Side-chain recognition in a minibinder for interleukin-36 alpha

The target is interleukin-36 alpha, with the sequence: MNKEKELRAASPSLRHVQDLSSRVWILQNNILTAVPRKEQTVPVTITLLPCQYLDTLETNRGDPTYMGVQRPMSCLFCTKDGEQPVLQLGEGNIMEMYNKKEPVKASLFYHKKSGTTSTFESAAFPGWFIAVCSKGSCPLILTQELGEIFITDFEMIVVH

The starting minibinder has the sequence: SLNLSEEDIEDLTELQVMFFEFQGFEYYEHFERDGYLVLIFYPKSQEALEKLGFDEPAEMVLIRVNDEQDLSVRLLSEEEVEEVKQ

Predicted structure:
């Protein structure tokens, strides 16, 4: 080790998100929505912050990651509406969740990379993935139907 | 430079400042240098430094963020602290 110690550090990152059909995530009336990209489209800026406590998580499913929105600062989480797992965007700060002494599974997603795309599986509800519709515009949802109808593969674009 | 717009630099800076303040650091300044975003903080405790992996004391730390948003941290020497405070 040389005398100038320089260490890699975990930190939050900023991404824009789109699918392979060029539909982009936007924030519309406080709802995350996938829309076809047009020149005037303003992508939402997503924050990602990997969880630091892995012992109780199934990391073979992907890197456990907190996800949020930069402006306004908010957090994605999974909960139930009746028996249906649902994706919500709520008041919260992924930094606070990162600093808790245990994983906050409701706000964690297994981020799995495969080639140029990623999937996001709920840690609280295994088998349920962030998904969008295949056509037009729609809110982001959770689904367990992995096939041709719902899109669960996304491109994460470094914010430049 | 980082190949970032002025707004994207502000967003990235705000995000990193917020994160490190939650980790027990106090913001001092930031600037661009040699293709990196550079941030300088005071640790509020030795515990904060230890969480980053440093077991020696320091008055300030320097954080560098590249265009892939990879982040590294080092301690400032006493000479460097004097320089940045001027």
């Amino acid at each position: 080790m040389n005398k100038e110690k320089e260490l890699r550090a975990a930190s939050p990152s900023l991404r824009h998100v789109q699918d392979l059909s060029s539909r982009v995530w936007i924030l519309q009336n406080n709802i995350l929505t996938a829309v076809p990209r047009k020149e005037q489209t303003v992508p939402v800026t997503i924050t990602l912050l990997p969880c630091q406590y892995l012992d109780t998580l199934e990391t073979n499913r992907g890197d456990p990651t907190y996800m949020g929105v930069q402006r306004p600062m908010s957090c994605l989480f999974c909960t139930k509406d009746g028996e249906q797992p649902v994706l919500q965007l709520g008041e919260g700060n992924i930094m606070e969740m990162y600093n808790k002494k245990e994983p906050v599974k409701a706000s964690l997603f297994y981020h799995k990379k495969s080639g140029t795309t990623s999937t996001f599986e709920s840690a609280a509800f295994p088998g349920w993935f962030i998904a969008v519709c295949s056509k037009g515009s729609c809110p982001l949802i959770l689904t367990q139907e992995l096939g041709e109808i719902f899109i669960t593969d996304f491109e994460m674009i470094v914010v430049h | 430079s980082l190949n970032l717009s002025e707004e994207d630099i502000e967003d990235l800076t705000e995000l990193q400042v917020m994160f490190f303040e939650f980790q027990g650091f106090e913001y001092y300044e930031h600037f661009e240098r040699d293709g990196y975003l550079v941030l300088i903080f005071y640790p509020k405790s030795q515990e904060a430094l230890e969480k980053l992996g440093f077991d020696e004391p320091a008055e300030m730390v320097l954080i560098r963020v590249n265009d892939e948003q990879d982040l590294s941290v080092r301690l400032l020497s006493e000479e460097e602290v004097e320089e940045v405070k001027q």

All structures and outcomes described here are computed predictions, plausible but untested by measurement.

The first trial is Asp11Glu, in the binder's first helix; relative to the starting design, predicted binding is about unchanged. Either acid forms a salt bridge with target Arg71 and a backbone hydrogen bond to target Gln70. The longer glutamate also reaches target Leu14, to no evident benefit. The starting design remains the incumbent, the best design so far and the one on which each mutation is made.

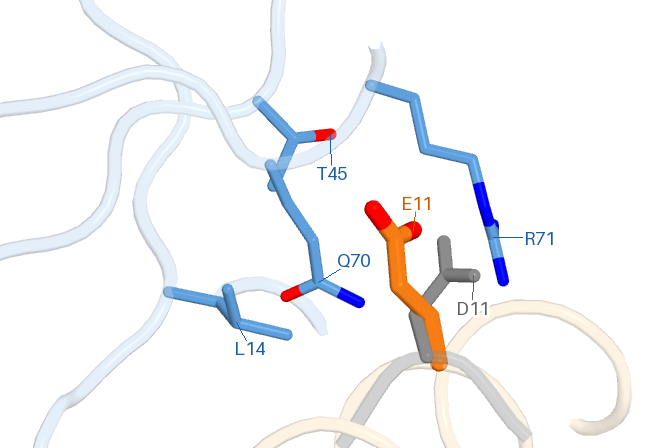
Asp11Glu, with the old side chain in gray, the new one in orange, and target Leu14, Thr45, Gln70 and Arg71 in blue. Only one of the repeated predictions is pictured each time, with dashes for its possible hydrogen bonds; the text counts only contacts that most of the models share.

Relative to the incumbent, Phe19Leu is predicted to bind far worse. From the first helix, the phenylalanine ring rests against target Ala10, Ser11, Pro12, Leu49, Met95 and Tyr98, a largely nonpolar patch. The variant cannot be placed reliably on the target, but leucine, smaller and without a flat ring, presumably covers this patch poorly.

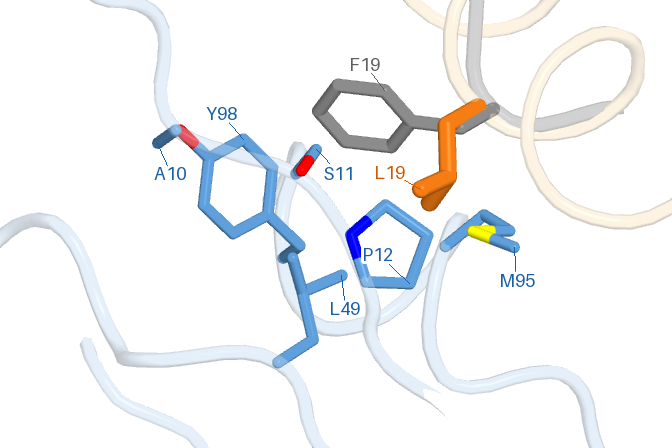
Phe19Leu, laid onto the earlier design's pose, with target Pro12, Leu49, Met95 and Tyr98.

Put simply, Glu14Asp is expected to leave the binder holding about as tightly as before. Shortening this acid in the first helix removes its salt bridge with target Arg71, and binder Asp11 loses its backbone hydrogen bond to target Gln70. Neither seems essential, perhaps because Asp11 still pairs with the arginine. Glu14 stays.

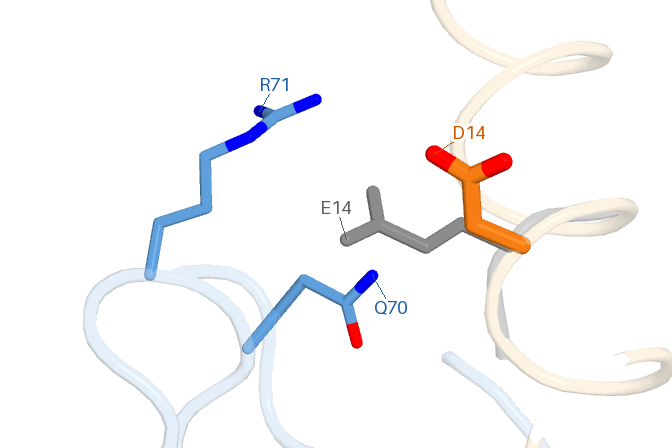
Glu14Asp beside target Gln70 and Arg71.

With Gln69Ile, in the binder's fourth strand, predicted binding deteriorates. Glutamine hydrogen-bonds to the backbone of target Leu14 while lying against that residue and target Val158. Isoleucine has no polar group to make such a bond, a plausible cause of the loss, although the variant's position on the target is uncertain.

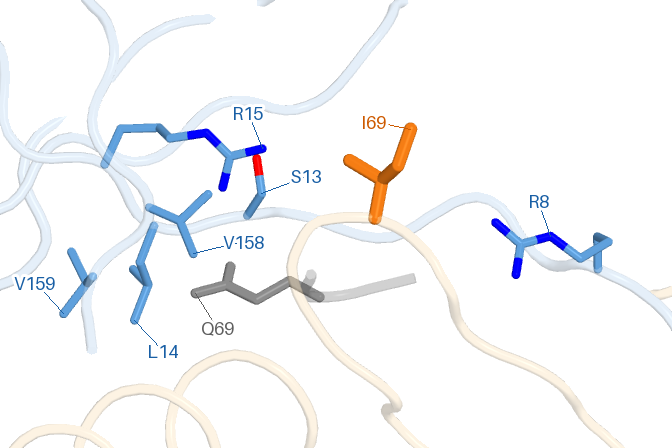
Gln69Ile, laid onto the earlier design's pose, with target Leu14, Arg15, Val158 and Val159.

Compared with the incumbent, Leu71His is predicted to bind worse. Leu71, also in the fourth strand, pairs its backbone with that of target Ala9 and sets its side chain against target Ser11. No dependable arrangement emerges for the variant. A rigid, more polar ring may fit badly where the two backbones run so close.

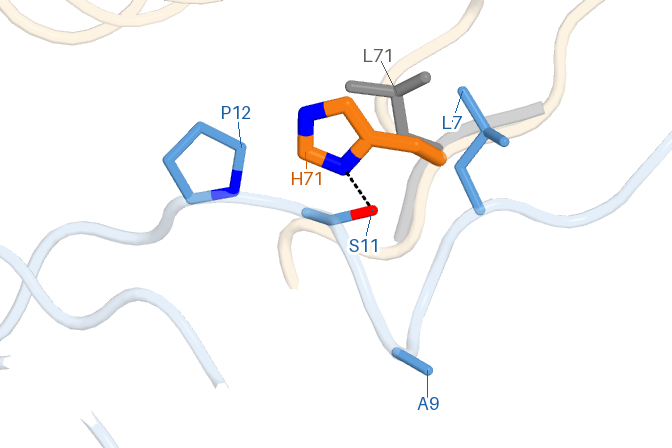
Leu71His with target Leu7, Ala9, Ser11 and Pro12.

In plain terms, Phe19Thr makes the modelled binder hold far less tightly. Threonine is small and carries a hydroxyl, so it probably offers little to target Pro12, Leu49, Met95 and Tyr98, which surround the original ring. Its own contacts cannot be assigned with confidence.

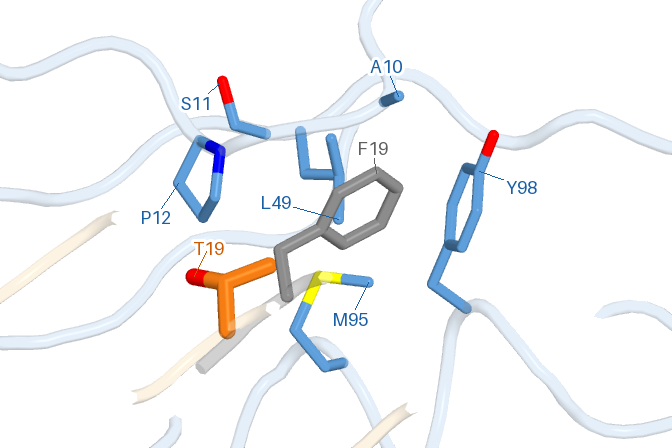
Phe19Thr with target Pro12, Leu49, Met95 and Tyr98.

The next trial is Gln69Met; predicted binding deteriorates sharply. Methionine has roughly the reach of glutamine but lacks the amide that bonds to the backbone of target Leu14, which suggests that length alone is insufficient. With no settled placement for the variant, the contacts do not explain why it fares worse than isoleucine.

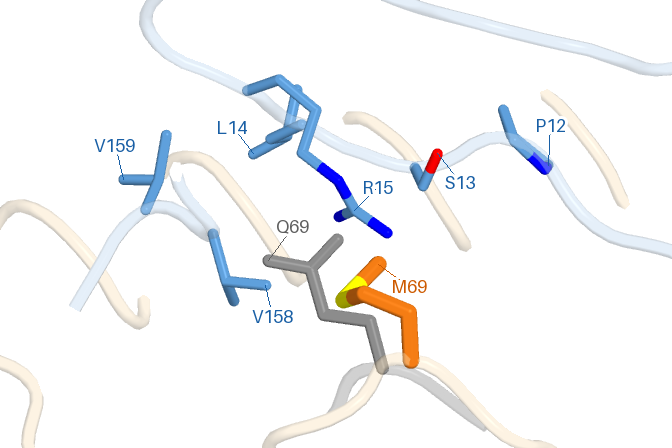
Gln69Met, laid onto the earlier design's pose, with target Leu14, Arg15, Val158 and Val159.

Relative to the incumbent, Leu71Phe is expected to bind worse. The modelled complex is too uncertain to show whether the backbone pairing with target Ala9 survives. Since a nonpolar ring loses ground here just as histidine does, shape is a likelier common cause than polarity, and the space beside target Ser11 seems better suited to leucine.

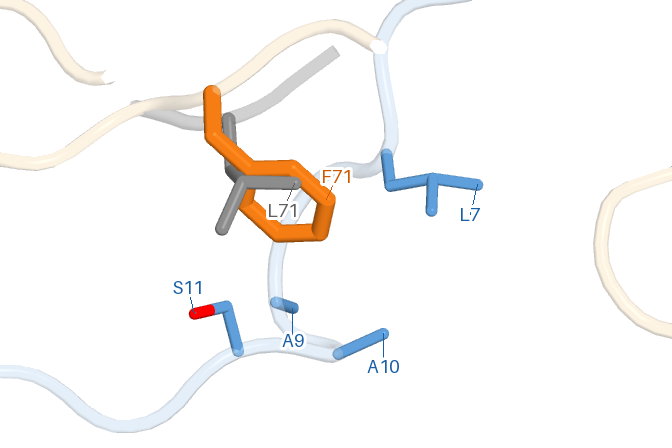
Leu71Phe with target Leu7, Ala9, Ala10 and Ser11.

Put simply, Gln16Glu leaves the predicted grip about as it was. In the first helix, glutamine touches target Pro12 and hydrogen-bonds to its backbone. Glutamate keeps the packing but cannot donate that bond, and elsewhere binder Glu80 comes near the like charge of target Glu4. The bond appears dispensable, but with nothing gained, Gln16 stays.

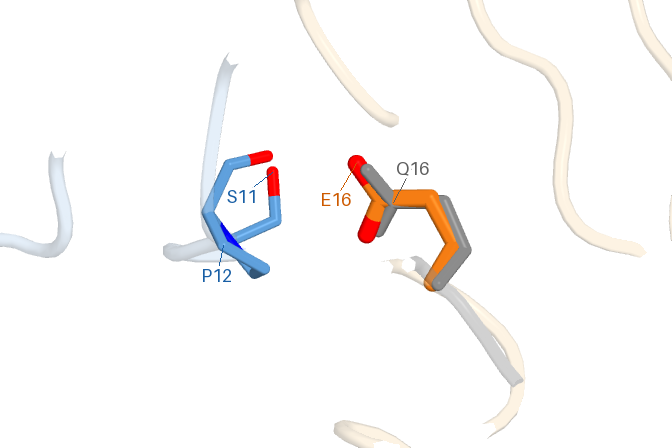
Gln16Glu beside target Ser11 and Pro12.

For Phe19Met, computed binding falls far below that of the incumbent. Methionine is sizeable and hydrophobic, yet the variant finds no convincing position on the target. A flexible chain apparently cannot replace the broad, rigid ring among target Pro12, Met95 and Tyr98.

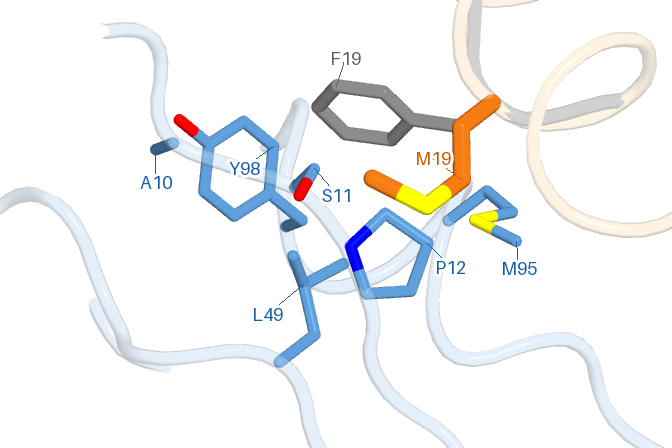
Phe19Met, laid onto the earlier design's pose, with target Pro12, Leu49, Met95 and Tyr98.

Against the incumbent, Gln69Asp is predicted to bind worse. Aspartate is polar, but it is shorter than glutamine and its charged side chain cannot donate a hydrogen bond. Its contacts are unresolved. Taken with isoleucine and methionine, the result suggests that the backbone of target Leu14 is best met by an amide with glutamine's reach.

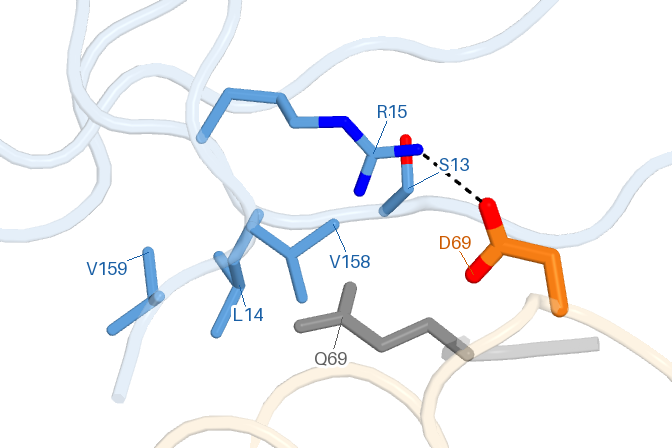
Gln69Asp with target Ser13, Leu14, Arg15 and Val158.

In short, Phe22Met is predicted to make the binder hold more tightly. Both side chains extend from the first helix to lie against Met95 and Glu96 on a target helix, so the contacts alone do not explain the gain. Flexible methionine may follow this surface more comfortably than a ring does. The variant becomes the incumbent.

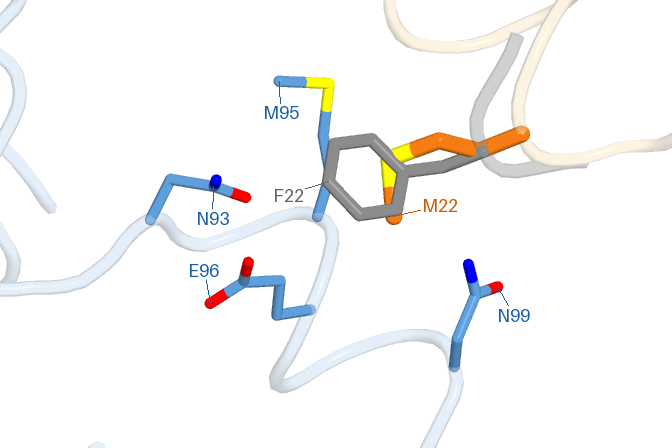
Phe22Met with target Asn93, Met95, Glu96 and Asn99.

With Leu4Met, in the loop near the binder's amino terminus, predicted binding improves. The partner is target His160 both before and after. A longer chain with a polarizable sulfur may lie better against the histidine ring, though no new contact confirms this. Met4 is carried forward with Met22.

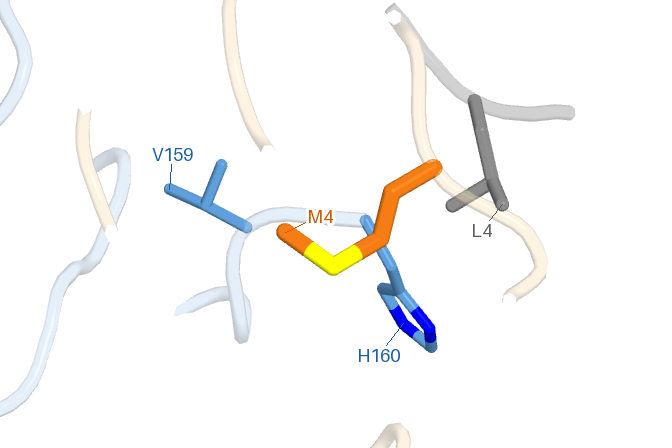
Leu4Met beside target Val159 and His160.

Relative to this incumbent, Asp8Ala is predicted to bind far better. Early in the first helix, aspartate touches target Val159, whereas alanine lies against target His160. Binder Asn3 and Ser5 gain hydrogen bonds to that histidine, and binder Gln69 gains one to target Arg15, while binder Asp11 loses contact with target Gln70. A small, uncharged side chain plausibly lets the end of the target chain settle against the binder without confining an acid. Ala8 joins both methionines in the incumbent.

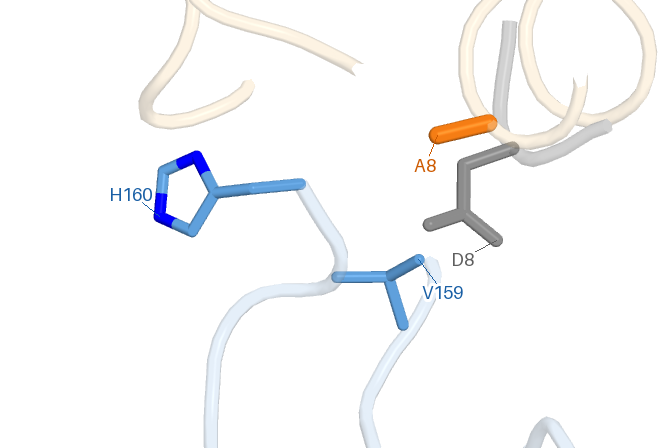
Asp8Ala beside target Val159 and His160.

Put simply, Met4Ser is expected to loosen the binder's hold. Where methionine rests on target His160, serine only grazes it and the adjacent Val159. Binder Gln69 also loses its packing against target Leu14, and binder Gln16 trades packing against target Pro12 for a hydrogen bond to target Ser11. The position seems to need a substantial nonpolar side chain, and Met4 stays.

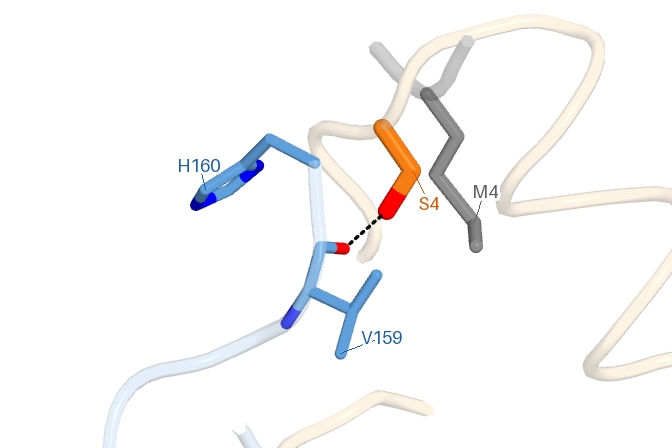
Met4Ser beside target Val159 and His160.

The next mutation is Phe19Ile; predicted binding deteriorates greatly. Isoleucine still meets target Pro12 and Met95 but no longer reaches Ser11, Leu49 or Tyr98. Its neighbours shift too, with binder Leu15 leaving target Met95 and binder Gln16 leaving target Pro12. New contacts with target Glu4 and Lys5 do not compensate. This supports the inference that the full ring is needed to span the patch and seat the helix.

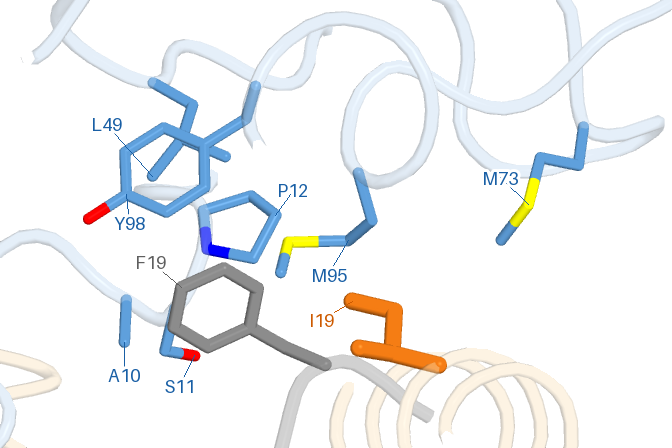
Phe19Ile with target Ser11, Pro12, Leu49, Met95 and Tyr98.

Compared with the incumbent, Leu75Met is predicted to bind about the same. Leucine, in the fourth strand, only brushes target Lys5, and methionine makes similarly faint contact with target Lys3 and Lys5. The position is probably too peripheral for this exchange to matter, and Leu75 stays.

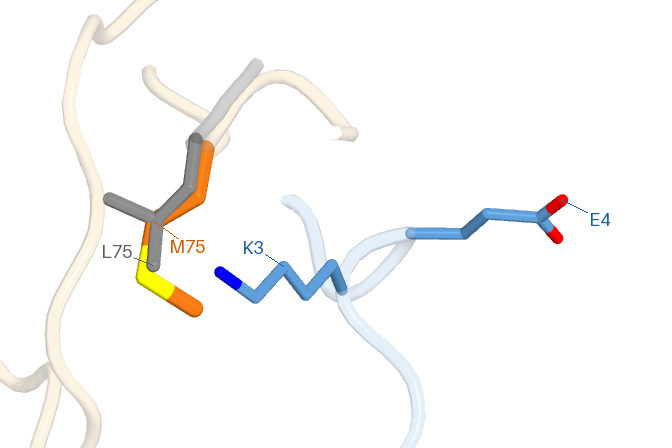
Leu75Met near target Lys3 and Glu4.

The best design overall carries Leu4Met, Asp8Ala and Phe22Met. Its interface is modelled with confidence, and it is predicted to bind far better than the starting design. Its sequence is: SLNMSEEAIEDLTELQVMFFEMQGFEYYEHFERDGYLVLIFYPKSQEALEKLGFDEPAEMVLIRVNDEQDLSVRLLSEEEVEEVKQ

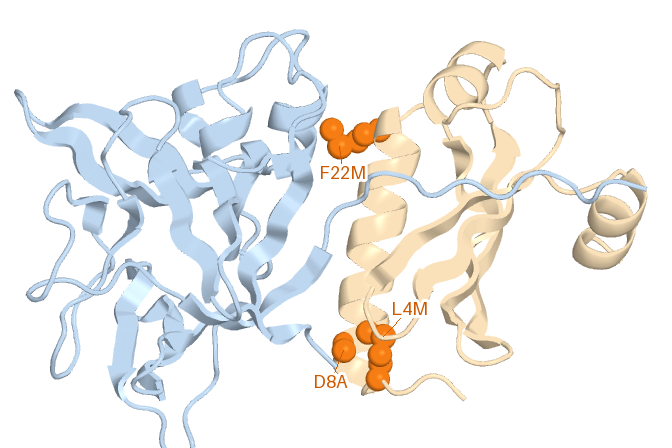
The whole final complex, with the target in pale blue, the binder in pale orange, and binder Met4, Ala8 and Met22 as orange spheres.

The predictions favor a binder whose first helix sets Phe19 among target Pro12, Leu49, Met95 and Tyr98, flanked by the nonpolar Leu15, Met18 and Met22. Aliphatic or small polar replacements for Phe19 are best avoided, whereas at position 22 methionine is preferred to phenylalanine. In the fourth strand, which pairs with the backbone of target Leu7 and Ala9, they favor leucine over a ring at position 71, and glutamine over a hydrophobic residue or short acid at position 69. Facing target Val159 and His160, they favor a long nonpolar methionine at binder position 4 and a small, neutral alanine at position 8, where aspartate is costly. Binder positions 11 and 14, the acids facing target Arg71, tolerate the conservative changes tried, as do positions 16 and 75.